The site on this target, a bacterial very short patch repair endonuclease, poses a problem of mixed chemistry. Long, positively charged side chains lie among polar groups and a few hydrophobic ones, across a helix and nearby loops. A binder has to bury what is greasy while finding partners for the polar groups it covers.

Target sequence: METDEQRRALMQRVRQRKTAPEEAVAALLRSLGITYRRNVRSLPGSPDFANKSRGWAIFVNGCFWHHHTACGRATLPKNNADFWRAKFAANRSRDARKISELRRTGMRVVVVWECELEDSERLKRRLSDLREANRI

The starting binder is a nanobody: EVQLVESGGGLVQAGGSLRLSCAASGSTGSWLVMRWYRQAPGKQRELVASIWSDGEIHYVDSVKGRFTISRDNAENTLYLQMNSLKPEDTAVYYCWDTRVGPGIKRYWGQGTQVTVSS

In silico complex, binder last:
Amino acid sequence: METDEQRRALMQRVRQRKTAPEEAVAALLRSLGITYRRNVRSLPGSPDFANKSRGWAIFVNGCFWHHHTACGRATLPKNNADFWRAKFAANRSRDARKISELRRTGMRVVVVWECELEDSERLKRRLSDLREANRI
Amino acid sequence: EVQLVESGGGLVQAGGSLRLSCAASGSTGSWLVMRWYRQAPGKQRELVASIWSDGEIHYVDSVKGRFTISRDNAENTLYLQMNSLKPEDTAVYYCWDTRVGPGIKRYWGQGTQVTVSS
């Protein structure tokens, strides 16, 4: 079983990382001249960024908490491994459902992983298409 | 299951007006976003206008200022008022509806023809 101290410390690190990646994405969108709204609760899944007029939404995912596939940041804690496997599987299922539901409204959905922020020029090129209106 | 029935299409001279209706029936559940799409012969279906349940409304640039989307919540009916029609507005117009229930469900109407003569 995970100790309360280990769980508490882990949750603190996750919360801190989520805040920083979102600010980095906001800065990239502004540098591209892309207008957006933040924390859009009126959309399924409450994406971190969206533009309903242009028809897109962004989820910013921490690699550990959302267990990014084939990513060195997506480690499995050795203590209570079965608990963490189940937790990560549930998170991945929830993430997939949020993305699917939002796409069913006709929105383009982009997932930005925290590890992708290390290469801001590649991410910038990937996001540049969001300036265009969603055609379908 | 929701069924969407469009009406109000027809033949009109350039500069004229038409009002399209889309009546939604047969379903429970809260609507989330409704849209009008159009498809001209030999072209891809394109978005025309959207109305969201939170009141936000969006138009494609080519119809902005000429078309007005609205919805009567009591009658569960979507409208498209089309003014200053041009021959390039000629298309089959489709209603599109999303509903919140067990998951998000999407529905298409069968379409109504709009023909604008020069």
């Amino acid at each position: 079983m995970e100790t309360d101290e280990q769980r508490r410390a882990l949750m603190q690190r996750v919360r801190q990382r989520k805040t920083a990646p979102e600010e980095a994405v906001a800065a990239l969108l502004r540098s591209l001249g892309i207008t957006y709204r933040r924390n859009v609760r009126s959309l399924p899944g409450s994406p971190d960024f969206a533009n309903k007029s242009r028809g897109w939404a962004i989820f910013v995912n921490g690699c550990f908490w959302h267990h990014h596939t084939a990513c060195g940041r997506a480690t499995l804690p050795k203590n209570n491994a079965d608990f963490w496997r189940a937790k990560f599987a549930a998170n991945r299922s929830r993430d997939a459902r949020k993305i699917s539901e939002l796409r069913r409204t006709g929105m383009r959905v982009v997932v930005v992983w925290e590890c992708e922020l290390e290469d801001s020029e590649r991410l910038k090129r990937r996001l540049s298409d969001l300036r265009e209106a969603n055609r379908i | 299951e929701v069924q969407l029935v469009e009406s109000g299409g027809g033949l009109v001279q350039a500069g004229g007006s038409l009002r399209l209706s889309c009546a939604a029936s047969g379903s429970t559940g809260s609507w989330l976003v409704m849209r009008w799409y159009r498809q001209a012969p030999g072209k891809q279906r394109e978005l025309v206008a959207s109305i969201w349940s939170d009141g936000e409304i969006h138009y494609v640039d080519s119809v902005k200022g000429r078309f007005t989307i609205s919805r009567d919540n009591a009658e569960n009916t979507l409208y498209l008022q089309m003014n200053s029609l041009k021959p390039e507005d000629t298309a089959v117009y489709y209603c599109w509806d999303t509903r919140v229930g067990p998951g998000i469900k999407r529905y298409w109407g069968q379409g109504t023809q709009v023909t604008v003569s020069s």

Residues are numbered sequentially along each chain, not by an antibody scheme. All structures and binding effects described here are computed predictions rather than measurements. Each candidate is made from the reference, the best design so far, and compared with it.

## Candidate 1: I104→L

The binder's I104, in CDR3, rests against target E101 and R104 and makes a backbone hydrogen bond to R104. I104→L is predicted to disfavor binding, and the starting design remains the reference.

The variant cannot be placed reliably on the target. Leucine matches isoleucine in size but branches farther from the backbone, so its shape may be more awkward beside the helix.

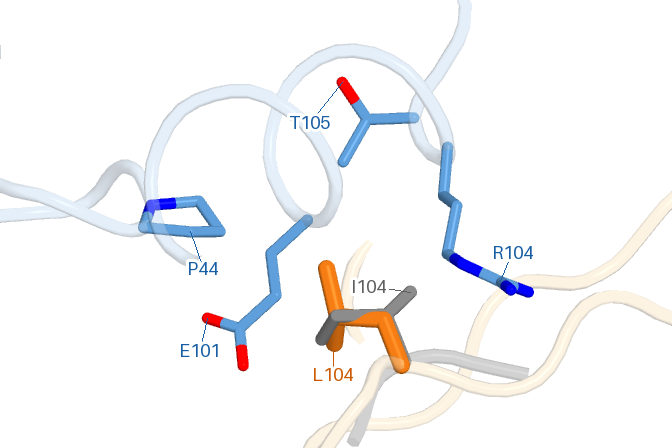
I104→L near target P44, E101, R104 and T105, with the old side chain gray, the new one orange and target residues blue. Here and below, any dashes link polar atoms that lie close in one sampled model; the text follows the consensus of the predictions, so the two can differ.

## Candidate 2: H58→N

The binder's H58, in CDR2, lies against target K52 and S53. With H58→N, the predicted advantage goes to the reference.

No dependable binding mode emerges. Asparagine remains polar but offers less surface than the histidine ring, which may weaken the contact with the lysine.

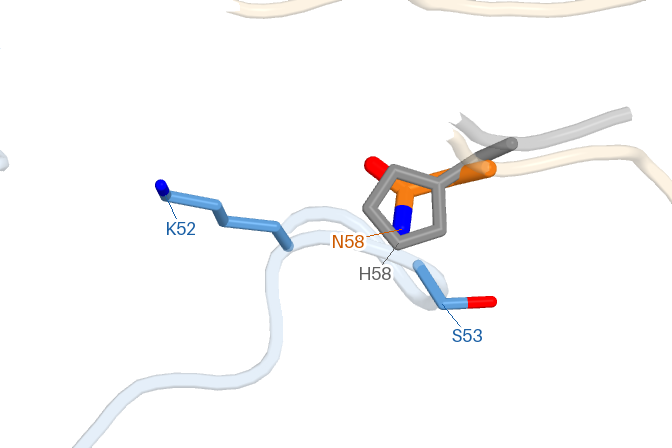
H58→N beside target K52 and S53.

## Candidate 3: V33→I/R35→K/G103→D

In the binder's CDR1, V33 grazes target T105 and R35 hydrogen-bonds to its backbone, while G103 in CDR3 brushes target E101. V33→I/R35→K/G103→D yields a binder expected to grip far less firmly, and it is set aside.

Its placement is uncertain. Lysine keeps arginine's charge but not its reach or bonding geometry, and aspartate brings negative charge toward a glutamate. Either could hurt, as could the larger isoleucine.

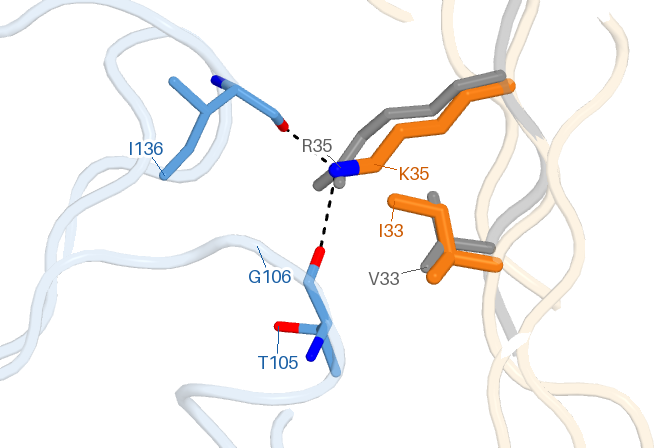
R35→K and V33→I with target T105, G106 and I136.

## Candidate 4: I104→A

The binder's I104 still has its contacts with target E101 and R104, including the backbone hydrogen bond. The predicted outcome of I104→A is a gain in binding, and this candidate becomes the reference.

Alanine only skims target R104, but contacts appear elsewhere: binder L32 and V33 settle against target T105, and framework L47 meets target I136. Together with the leucine result, this suggests that bulk at position 104 keeps the rest of the binder from seating well. A residue can make contacts and still be in the way.

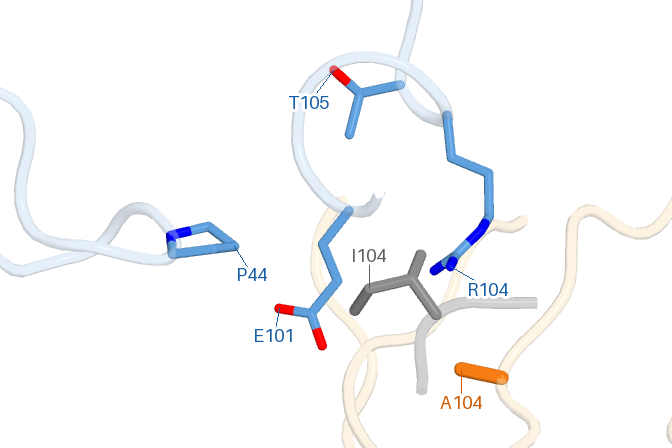
I104→A with target P44, E101, R104 and T105.

## Candidate 5: G101→N

The binder's G101, in CDR3, makes a backbone hydrogen bond to target E101. In silico, the affinity of the G101→N variant declines steeply, so the reference stands.

The prediction settles on no clear arrangement. Glycine permits tight turns and close approaches, and an added side chain may crowd the helix or reshape the loop.

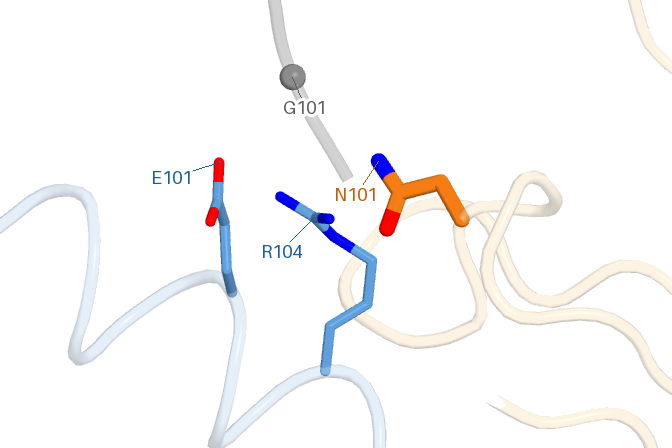
G101→N, overlaid on the earlier design's pose, with target E101 and R104.

## Candidate 6: R35→G/D54→T/G101→D

Binder R35 bonds to the backbone of target T105 and leans on I136. Binder D54 hydrogen-bonds to target S42 and forms a salt bridge with K52, and binder G101 bonds to target E101. R35→G/D54→T/G101→D makes the modelled interaction much weaker and is not kept.

There is no trustworthy structure to inspect. The mutations remove the arginine side chain, neutralize a partner of the lysine and put an acid near another acid, and their effects cannot be separated.

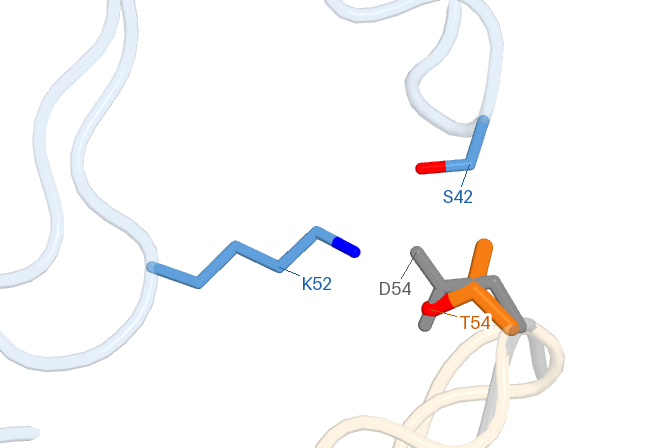
D54→T, overlaid on the earlier design's pose, with target S42 and K52.

## Candidate 7: T28→I/S30→K/H58→N

The binder's T28 and S30, in CDR1, have no lasting contact with the target, while its H58 touches target K52 and S53. T28→I/S30→K/H58→N is predicted to favor binding. All three mutations join A104 in the new reference.

I28 and K30 also make no lasting contact, and N58 keeps only S53. Elsewhere, binder Y37 gains a hydrogen bond to the backbone of target I136, and binder T98 gains one to target R104. The mutated residues' own contacts do not explain the gain. H58→N alone was unfavorable in the starting design, so either its effect depends on context or the other mutations outweigh it.

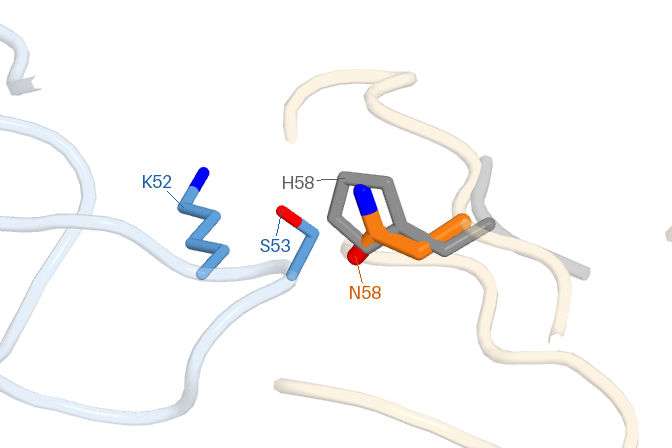
H58→N with target K52 and S53.

## Candidate 8: R35→L/G101→L/R106→W

Binder R35 engages target T105 and I136, and binder G101 now only brushes target E101. Binder R106, in CDR3, lies along target R104 and hydrogen-bonds to the backbones of R103 and R104. Against R35→L/G101→L/R106→W, the reference keeps a wide predicted advantage.

The variant finds no well-defined position. Backbone carbonyls near the end of a helix welcome hydrogen-bond donors such as arginine, and hydrophobic replacements probably serve them poorly. Leucine in place of glycine may add crowding.

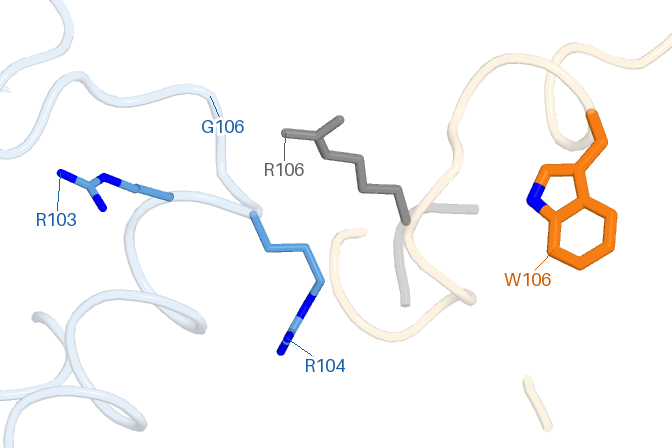
R106→W, overlaid on the earlier design's pose, with target R103, R104 and G106.

## Candidate 9: N58→T/T98→E/R106→E

Binder N58 touches target S53, binder T98 bonds to target R104 and rests on T105, and binder R106 bonds to the helix backbone. N58→T/T98→E/R106→E gives a binder predicted to hold much less firmly, and it is dropped.

Its binding mode is unresolved. Glutamates might seem natural partners for a helix bearing arginines, but they cannot donate hydrogen bonds to backbone carbonyls. That mismatch is one possible cause among the three changes.

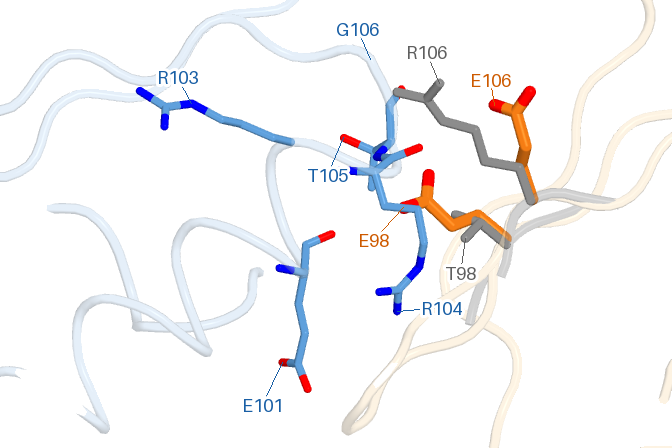
T98→E and R106→E, overlaid on the earlier design's pose, with target E101, R103, R104, T105 and G106.

## Candidate 10: M34→Q

The binder's M34, in CDR1, makes no persistent contact with the target. The computed outcome of M34→Q is no real change in binding, and the reference keeps methionine.

Glutamine likewise stays out of the interface. This position typically points into a nanobody's core, so a tie in predicted binding says little about folding stability.

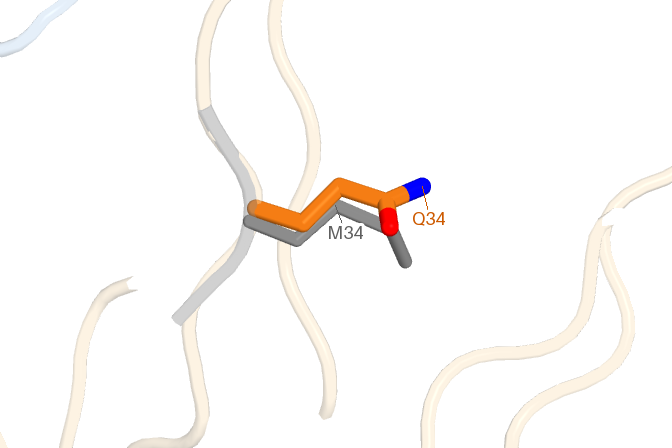
M34→Q, with no target residue close enough to be drawn.

## Candidate 11: A104→I

The binder's A104 only skims target R104. In silico, affinity falls sharply with A104→I, and alanine stays.

Isoleucine recovers its contacts with target E101 and R104, backbone hydrogen bond included. However, binder Y37 and L47 lose their hold on target I136, and binder T98 loses its bond to R104. This reversal supports the inference that bulk here buys local contact at the expense of the wider fit.

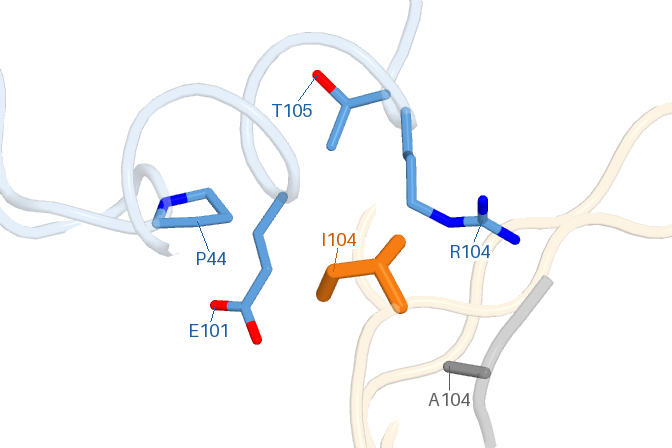
A104→I with target P44, E101, R104 and T105.

## Candidate 12: R35→F/G101→N/R106→Q

Binder R35 and R106 both bond to the target's backbone, and binder G101 sits lightly against target E101. R35→F/G101→N/R106→Q makes the predicted interaction far weaker and is not carried forward.

The complex cannot be modelled with confidence. Phenylalanine has no side-chain donor, and glutamine is shorter than arginine and uncharged. Still, G101→N was very unfavorable alone in an earlier reference and might suffice to explain the loss.

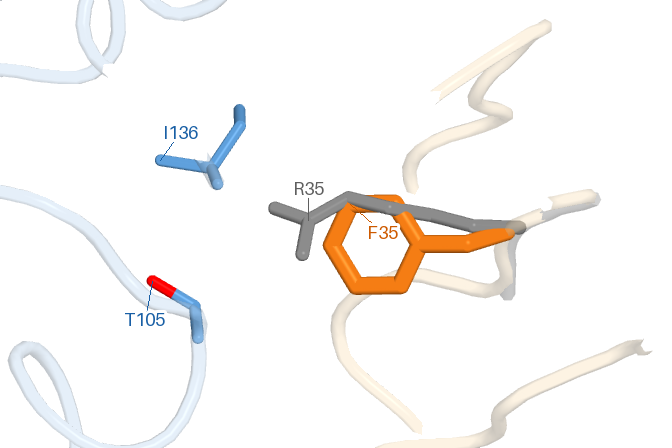
R35→F, overlaid on the earlier design's pose, with target T105 and I136.

## Candidate 13: T98→Y

The binder's T98 hydrogen-bonds to target R104 and rests against T105. T98→Y is predicted to strongly disfavor binding, so threonine remains.

Tyrosine lies against both residues and bonds to the backbone of target E101, but gives up the bond to R104. Binder L32 also loses target T105, binder R99 loses its backbone bond to target R104, and binder R106 loses its bond to the backbone of target R103. The large ring appears to pry its neighbors away from the helix.

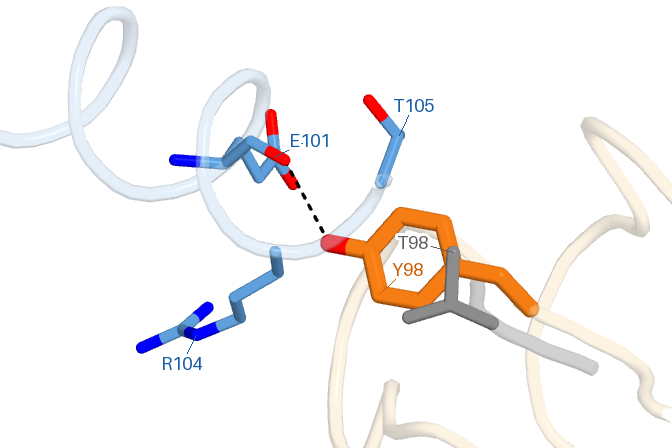
T98→Y with target E101, R104 and T105.

## Candidate 14: D54→S/V100→P/R106→F

Binder D54 pairs with target S42 and K52, binder V100 nestles against target P44 and E101, and binder R106 bonds to the helix backbone. With D54→S/V100→P/R106→F, the predicted advantage lies heavily with the reference, which is retained.

No convincing placement is found. Serine cannot form the salt bridge, proline constrains CDR3, and phenylalanine cannot replace arginine's hydrogen bonds. Any of these may contribute.

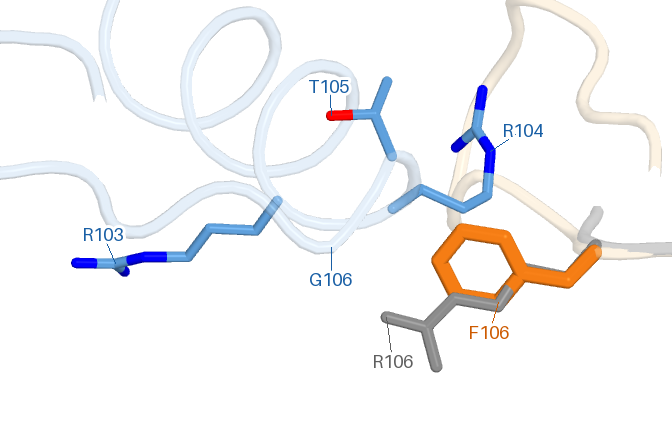
R106→F, overlaid on the earlier design's pose, with target R103, R104, T105 and G106.

## Candidate 15: E56→I

The binder's E56, in CDR2, lies along target K52 and forms a salt bridge with it. E56→I yields a binder expected to grip far more weakly, and glutamate is kept.

The variant's position on the target is uncertain. Isoleucine could touch the lysine's hydrocarbon stem but offers nothing to its charged tip. Since this mutation is made alone, it suggests that the charge pairing matters even with binder D54 still present.

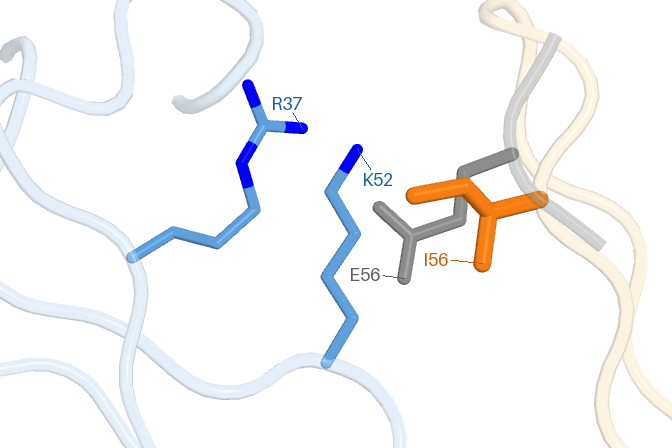
E56→I with target R37 and K52.

## Candidate 16: R35→M/T98→I/K105→L

Binder R35 contacts target T105 and I136, binder T98 contacts target R104 and T105, and binder K105 just grazes target R104. The predicted outcome of R35→M/T98→I/K105→L is a large loss of binding, leaving the reference unchanged.

No reliable complex emerges. Methionine and isoleucine roughly echo the shapes they replace but lack their hydrogen-bonding groups. Losing those bonds is a plausible cause, though the lysine change may also count.

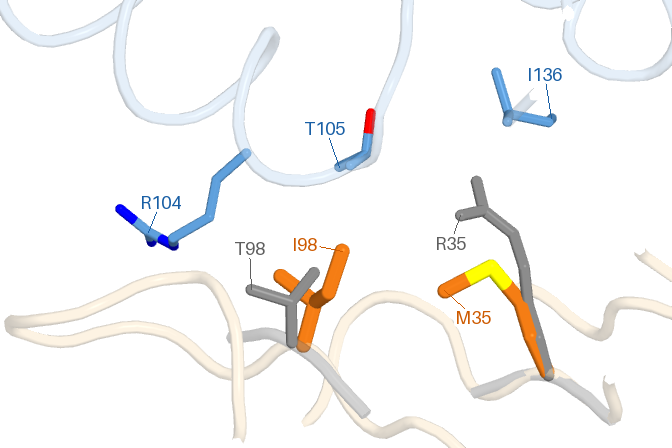
T98→I and R35→M, overlaid on the earlier design's pose, with target R104, T105 and I136.

## Candidate 17: L32→Y/G101→A/K105→I

Binder L32 fits against target P44 and T105, while binder G101 and K105 lightly touch target E101 and R104, respectively. In silico, the affinity of L32→Y/G101→A/K105→I drops far below that of the reference, and it is discarded.

Its orientation is poorly defined. Tyrosine may be too large for leucine's niche, or the CDR3 changes may disturb the loop. No mutation can be singled out.

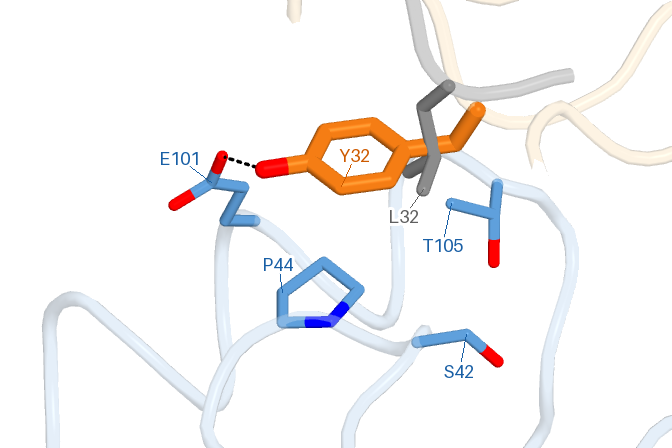
L32→Y with target S42, P44, E101 and T105.

## What this target wants

The best design overall is candidate 7, which carries T28→I/S30→K/H58→N/I104→A. It is predicted to bind far better than the starting design, and its modelled interface is moderately confident.

Final sequence: EVQLVESGGGLVQAGGSLRLSCAASGSIGKWLVMRWYRQAPGKQRELVASIWSDGEINYVDSVKGRFTISRDNAENTLYLQMNSLKPEDTAVYYCWDTRVGPGAKRYWGQGTQVTVSS

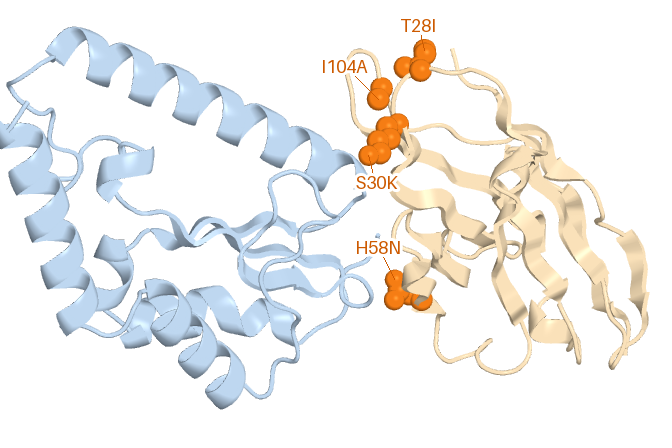
The whole final complex, with the target pale blue, the binder pale orange and the side chains that differ from the start as orange spheres.

Along the target's helix, the predictions favor a compact CDR3: alanine at binder position 104, glycine at 101 and a small polar threonine at 98 to bond with target R104. They also favor acidic partners for target K52, with direct evidence for binder E56 and more circumstantial support for D54. Binder R35 and R106 supply hydrogen bonds to the backbone of target T105, R103 and R104. Every candidate replacing either arginine is predicted to bind far worse, although neither is ever mutated alone.

Hydrophobic and aromatic residues complete the modelled fit. Binder L32, V33, W52 and W96 gather around target T105, with W52 also covering L43, K52 and M107. Binder L32 and V100 meet target P44, and framework Y37 and L47 hold target I136. Binder I28, K30 and N58 are supported only as a set.

The predictions argue against adding bulk beside the helix, removing acids that face the lysine, and trading hydrogen-bond donors for hydrophobic or acidic groups. They favor side chains that let the whole interface seat closely, even when those side chains touch little themselves.